The starting design is a nanobody modelled against an IS66 Orf2 like protein from Succinivibrionaceae, which it holds mainly through its CDR3 loop.

Target sequence: MSILSSTGKILLVREPVCGRFGIHKLMAMISSGSIGVKWNGIDEISVITFNRKRSICKVLHIDQYGVDCTTRILNTGLFQVLFEEDALPIHLTRNELESLLGNGSFPTRKLDNVA

Starting design: QVQLQESGGGLVQTGGSLRLSCKASGRTDIISAMAWSRQAPGKQREFVASIGWSSGRTYYSGSVKGRFTVSRDNAKETVYLQMNDLKPEDSAVYYCAAENKYFADVDDGGFQYWGRGTQVTVSS

Folding the sequences together gives this model.
């Protein structure tokens, strides 16, 4: 199962987002000036959110033809996201993000290290 | 939005020193970190150093560790890159970058804002 598009830009929202938000509310939130995802109307973009409890992940995929939203909940445990600190010099690679979405975690890295 | 302007680039001899500056303006309240990257002709852009906007925590690539120092002047909203013991392989366009505290760009190292770059040339 592929949760993320093989192409396109991937944005991870750092602040919690309500897990009950549907496509229209997520689009409105993302388009707001405060968060301000600047989509150019053509290129694929995926926007990934987690709720505060880290029990629900939403992937909003946008392309020139439409929008879809995938809601993912793990059978056990919580997504081990890095929203615990407000200044992260380390960002998830695409492979790490696929692992996080798939099974809730990724290989452990020091939070304060950058290659 | 955030605007970044680099300065301080130039020509310097091997073993010399140079100090780059990056002034942030606009919506600087949304910045979580600042970084320096560089790109030599025909090569991919590579990470050089970063500093947390609030924390002041610094990180360095292996190729510059011990020779380069990143720092921040909070009052001036400016980040510096002090480059010592420069080598010809350090020649590149140096870019200032800033990380948004609200979201991360997964494939772009997390940085959404980039300066125009400043050329550093280290002669033999």
């Amino acid at each position: 199962m592929s949760i993320l598009s093989s192409t396109g830009k991937i944005l991870l929202v750092r602040e919690p987002v309500c897990g009950r938000f549907g496509i229209h509310k997520l689009m409105a939130m993302i388009s707001s000036g405060s968060i301000g995802v600047k989509w150019n109307g053509i290129d694929e973009i995926s926007v990934i959110t987690f709720n505060r409890k880290r029990s629900i992940c939403k992937v909003l995929h946008i392309d020139q033809y439409g929008v879809d939203c995938t809601t993912r909940i793990l059978n056990t445990g919580l997504f081990q996201v890095l929203f615990e600190e407000d200044a992260l010099p380390i960002h998830l690679t695409r492979n790490e993000l696929e692992s996080l979405l798939g099974n809730g975690s990724f290989p452990t890295r020091k939070l304060d290290n950058v290659a | 939005q955030v605007q970044l302007q680099e300065s301080g680039g130039g020509l310097v001899q091997t073993g010399g020193s140079l100090r780059l500056s990056c002034k942030a303006s606009g919506r600087t309240d949304i910045i979580s970190a600042m970084a320096w990257s560089r790109q030599a002709p025909g090569k991919q852009r590579e990470f050089v150093a970063s500093i947390g906007w609030s924390s002041g925590r610094t990180y360095y690539s292996g190729s510059v560790k011990g020779r380069f120092t990143v720092s921040r002047d909070n009052a001036k909203e400016t980040v510096y890159l002090q480059m010592n013991d420069l080598k010809p392989e350090d020649s590149a366009v140096y870019y200032c970058a800033a990380e948004n505290k609200y979201f991360a760009d997964v494939d772009d190292g997390g940085f959404q804002y980039w300066g125009r770059g400043t050329q550093v040339t280290v002669s033999s």

Every structure and change in binding here is a computed prediction, with nothing measured in the lab. Residues are numbered sequentially along each chain, without an antibody numbering scheme.

CDR3 runs alongside a target strand, with binder Y102, A104 and V106 hydrogen bonded, backbone to backbone, to target R14, L12 and I10. Binder F103 and V106 also rest on hydrophobic side chains. The loop's acidic E99, D105 and D107 form salt bridges with target R14, K9 and R94, respectively, while CDR2 residue Y59 lies against target P89. Each variant is built on and compared with the template, meaning the best design so far.

The first edit is V106->Q. Besides pairing with the strand, the valine lies against target I10 and L97. This variant is predicted to bind less strongly and is set aside. It yields no reliable pose, so the reason is a guess: a polar amide may suit this hydrophobic patch poorly.

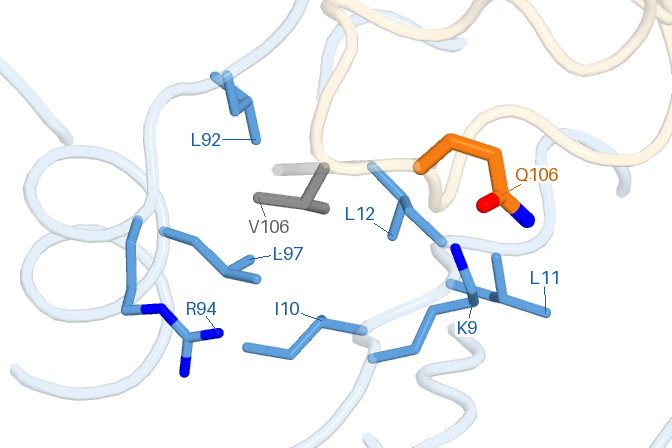
V106->Q overlaid on the template's pose, with the old side chain gray, the new one orange and target residues, including I10 and L97, blue. The close-ups each come from a single predicted structure, whose polar contacts are dashed; the description keeps to bonds found in a majority of the models.

Y102->D replaces a tyrosine whose backbone pairs with target R14. As a variant of the template, it is a weaker predicted binder, and the tyrosine stays. Its placement is uncertain, though a new negative charge near target E15 could be unfavorable.

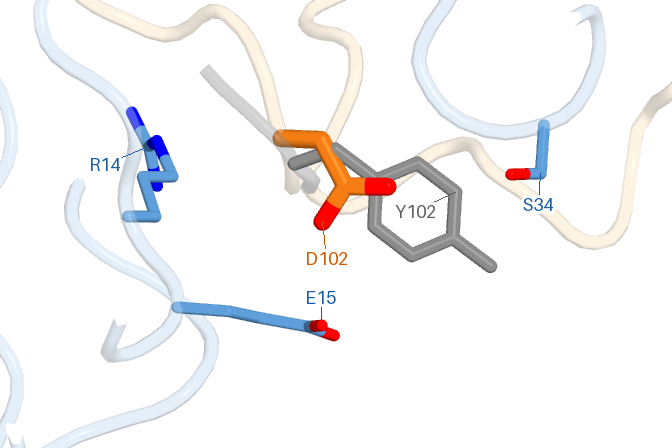
Y102->D overlaid on the template's pose, beside target R14, E15 and S34.

A104->V enlarges the residue that pairs with the backbone of target L12. As modelled, the variant engages the target about as strongly as the template does, and the template is kept. The pose is too uncertain to show where the added methyl groups go.

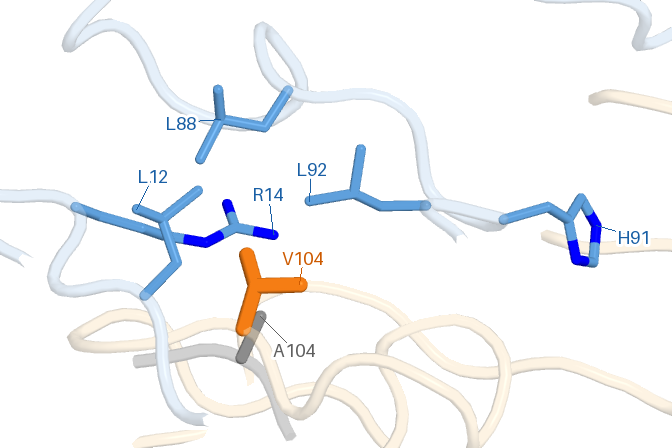
A104->V with target L12, R14 and H91.

E99->D shortens an acid that forms a salt bridge with target R14 and a hydrogen bond with target H91. The variant is expected to bind less strongly and is dropped. No dependable pose emerges, but the shorter side chain may reach its partners less easily.

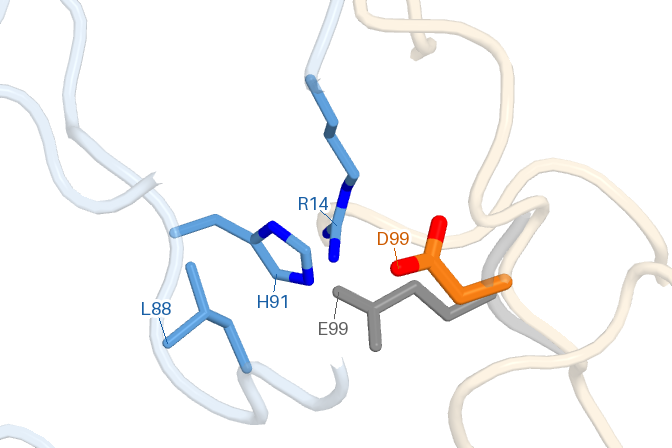
E99->D overlaid on the template's pose, near target R14, L88 and H91.

F103->V exchanges the ring lying on target L11, V13 and I35 for a small branched side chain. This variant is a stronger predicted binder and becomes the template. Valine keeps those contacts and adds target V37, while binder Q112 and Y113 gain hydrogen bonds to the backbone of target G36. Less bulk may let the loop settle closer to the surface.

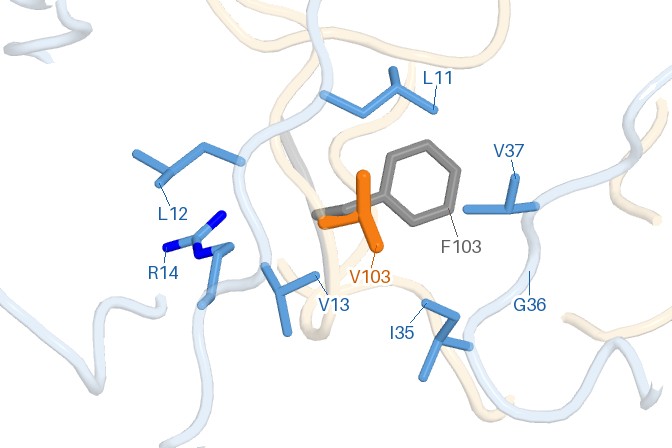
F103->V among target L11, V13, I35 and V37.

In CDR2, S50->L alters a serine that only grazes target L88. The variant is predicted to engage the target less strongly than the template does, so serine remains. Leucine rests on target P89, but binder Q112 loses its bond to target G36. The extra bulk may shift the binder at CDR3's expense.

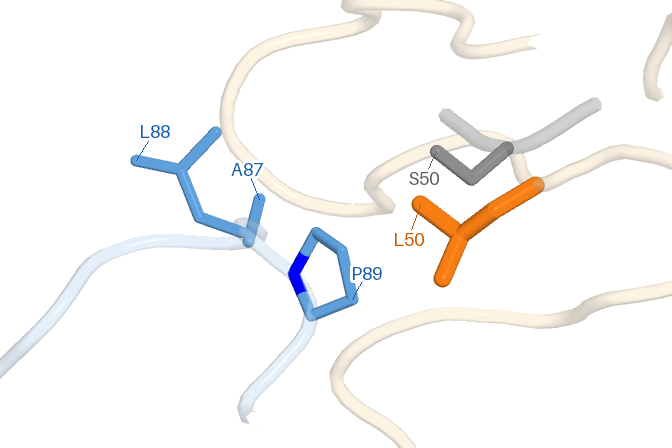
S50->L beside target A87, L88 and P89.

D105->Y replaces an aspartate that lies against target K9 and L11 and forms a salt bridge with that lysine. The variant is expected to bind less strongly and is not kept. Tyrosine retains only the L11 contact. New hydrogen bonds form elsewhere to target D86 and L92, but binder R27 loses its bond to target G33, and binder E99 and N100 lose contacts with target R14. The charge pair may help keep the loop in position.

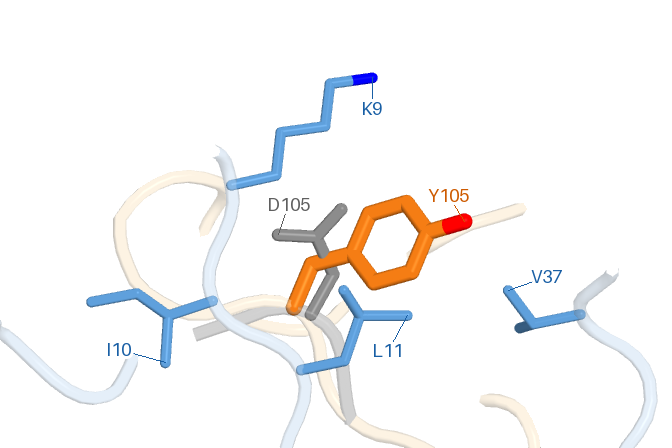
D105->Y with target K9, L11 and V37.

D108->N neutralizes a CDR3 residue that has no lasting contact with the target. As a variant of the template, it is a stronger predicted binder, and it is carried forward alongside F103->V. Asparagine merely brushes target K9, and a backbone hydrogen bond to target H91 passes from binder G109 to V106. These contacts do not clearly explain the gain, though repulsion within the acidic loop may be eased.

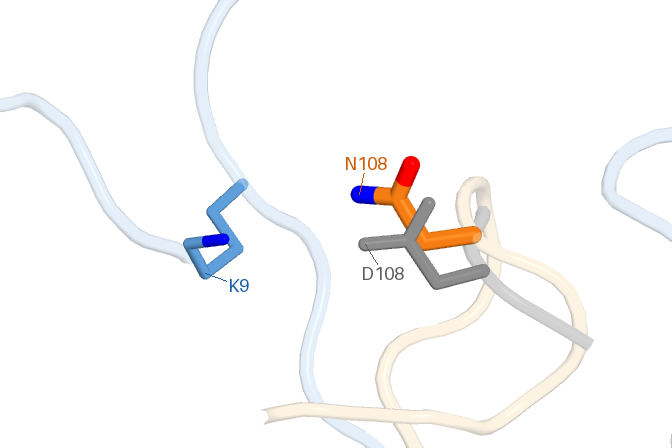
D108->N near target K9.

E99->D returns on the current template, where the glutamate lies against target R14 and pairs with its charge. As modelled, the variant engages the target less strongly, and glutamate is retained. Aspartate preserves both interactions, but binder V106 and G110 lose backbone hydrogen bonds to target H91 as binder G109 gains one. Holding the salt bridge with a shorter side chain may tug the loop out of place.

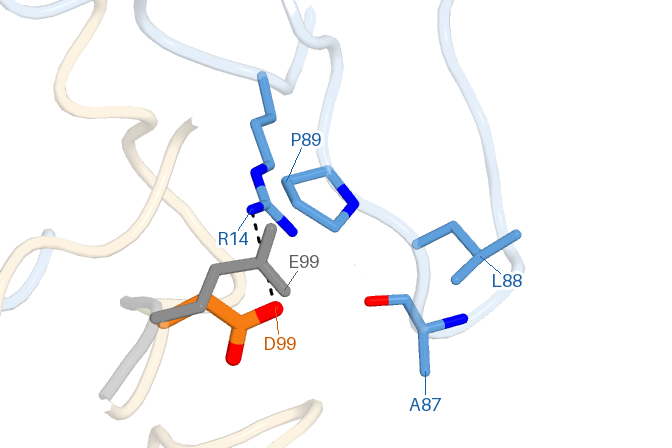
E99->D with target R14, L88 and P89.

V106->K puts a long, charged side chain where valine touches target I10, R94 and L97 and bonds through its backbone to target I10 and H91. The variant is predicted to bind far less strongly and is discarded. Lysine keeps the I10 and L97 contacts and reaches target L92 and T93, but the salt bridge from binder D107 to target R94 disappears, as does the bond from binder G110 to target H91. Positive charge near the arginine may be disruptive. Together with the glutamine result, this suggests a site for a compact nonpolar residue.

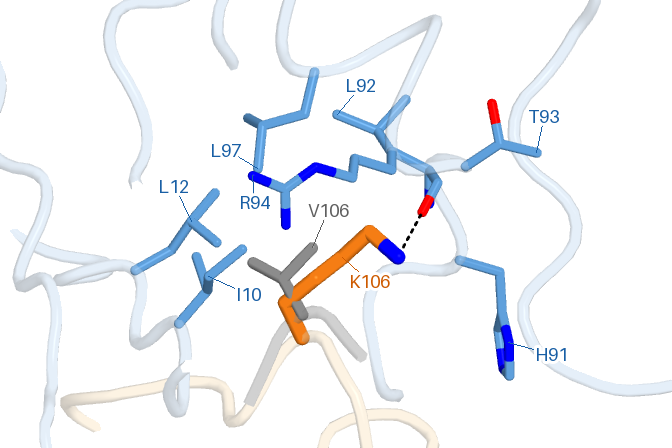
V106->K among target I10, L92, R94 and L97.

V103->G removes the side chain now resting on target V13, I35 and V37. This variant is a much weaker predicted binder, so valine stays. It cannot be placed reliably, but glycine would presumably leave the hydrophobic patch uncovered and loosen the loop. The benefit of shrinking this residue appears to have a limit.

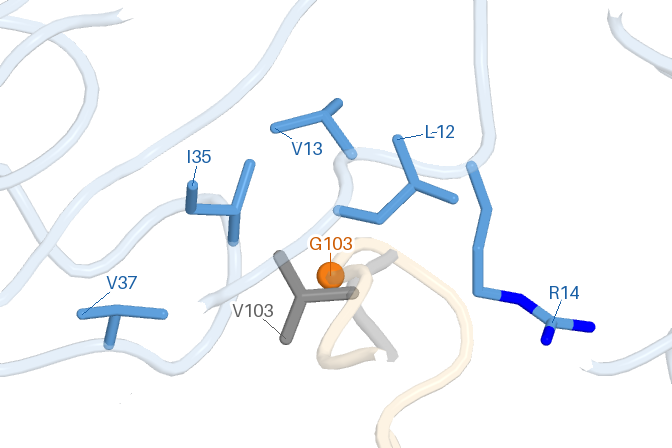
V103->G overlaid on the template's pose, with target V13, I35 and V37.

Y102->H changes the ring of a residue that pairs with the backbone of target R14 and now leans on target I35. The variant is predicted to engage the target more strongly than the template does, and takes its place. Histidine keeps both contacts and adds a hydrogen bond to target E15. That bond plausibly explains the gain, and fits the earlier result with aspartate, which would tend to repel a glutamate.

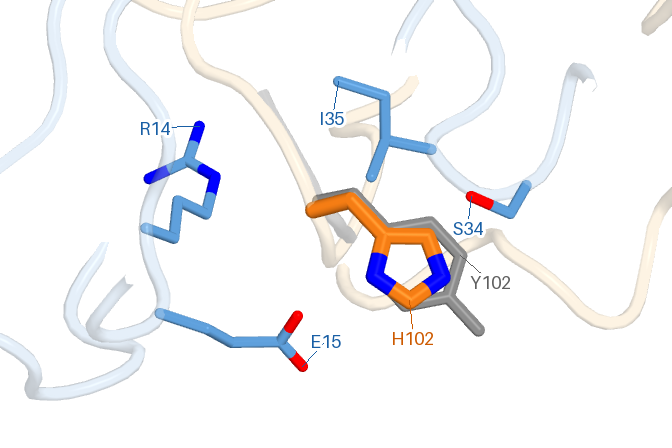
Y102->H beside target R14, E15 and I35.

N100->H replaces an asparagine that hydrogen bonds to the backbone of target I35 and, through its own backbone, to target R14. The variant is expected to bind less strongly and is set aside. Histidine makes neither bond and only skims target R14 and G36. Despite some new packing nearby, binder R27 and V103 also lose hydrogen bonds. The ring likely cannot reproduce the geometry of the small amide.

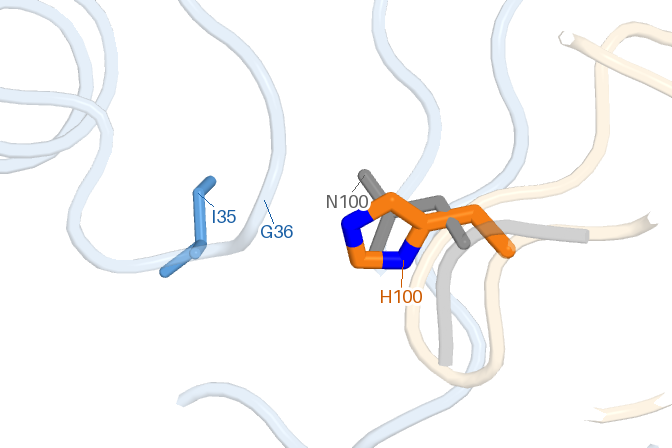
N100->H with target I35 and G36.

D105->N keeps the shape but removes the charge of the residue that bridges to target K9 and touches target L11. As a variant of the template, it is a weaker predicted binder and is dropped. Asparagine touches both residues without a salt bridge, and binder V103 and G110 lose backbone bonds to target R14. Since tyrosine also fares worse here, the charge itself seems to matter.

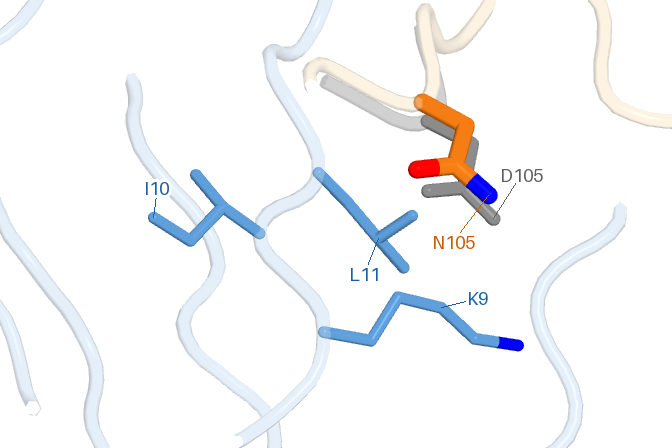
D105->N beside target K9, I10 and L11.

D107->E lengthens the acid paired with target R94. As modelled, the variant engages the target less strongly than the template does, and aspartate stays. The salt bridge survives and new packing appears at target L88 and E15, but binder V106 loses touch with R94. The longer side chain may hold the arginine in a less useful position.

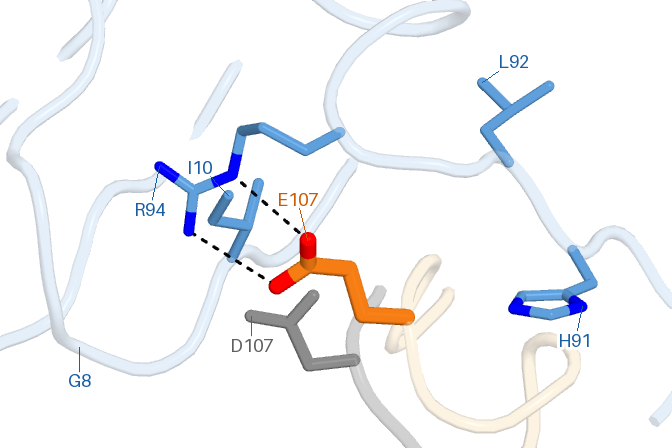
D107->E with target I10, L92 and R94.

K101->Y alters a lysine in only glancing contact with target R14 and E15. The variant is predicted to bind less strongly and is not kept. Tyrosine skims the same residues and target E85, while binder V103 and G110 lose their backbone bonds to target R14. Its own contacts explain little, so the cost may lie in loop shape or the lost positive charge.

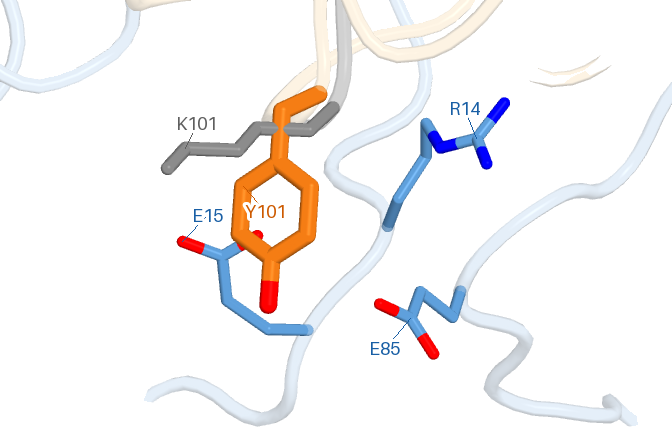
K101->Y near target R14, E15 and E85.

A104->V is tried on the current template, where alanine still pairs with target L12. This time it is a weaker predicted binder, and alanine remains. Valine keeps the pairing and touches target R14 and I90, but that arginine loses its packing with binder E99 and its bonds to binder V103 and G110. Bulk that seemed neutral in the starting design may crowd the network now surrounding the arginine.

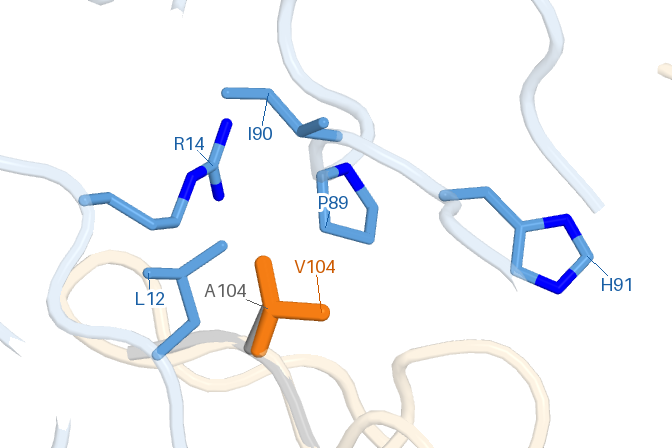
A104->V among target L12, R14 and I90.

The best design overall is Y102->H + F103->V + D108->N. It is predicted to bind far more strongly than the starting design, with moderate confidence in the modelled interface.

Final design: QVQLQESGGGLVQTGGSLRLSCKASGRTDIISAMAWSRQAPGKQREFVASIGWSSGRTYYSGSVKGRFTVSRDNAKETVYLQMNDLKPEDSAVYYCAAENKHVADVDNGGFQYWGRGTQVTVSS

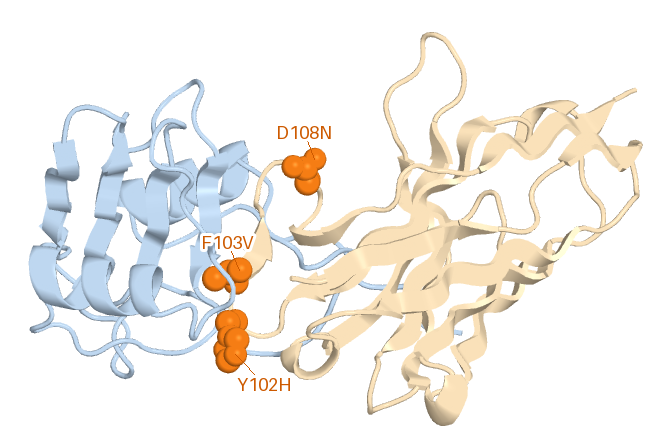
The final complex, with the target pale blue, the binder pale orange and the side chains changed by Y102->H + F103->V + D108->N as orange spheres.

For this target, the predictions favor a CDR3 that pairs with the I10 to R14 stretch through the backbones of binder positions 102, 104 and 106, and carries modest side chains. Valine suits 103, over target V13, I35 and V37, better than phenylalanine or glycine. Valine also suits 106, against target I10 and L97, and alanine is the safer choice at 104.

Around that core, they favor closely matched polar partners: binder E99 for target R14, D105 for target K9, D107 for target R94, H102 for target E15 and N100 for the backbone of target I35. Asparagine is preferred to aspartate at binder 108, and lysine to tyrosine at 101, for less clear reasons. Binder R27, Q112 and Y113 add hydrogen bonds to the target backbone at G33 and G36.

The predictions argue against polar or charged residues at binder 106, an acid at 102, loss of the charge at 105, a change in acid length at 99 or 107, and extra bulk at 50 or 100. They generally favor preserving the loop's salt bridges and hydrogen bonds, especially around target R14, over adding contacts that disturb them.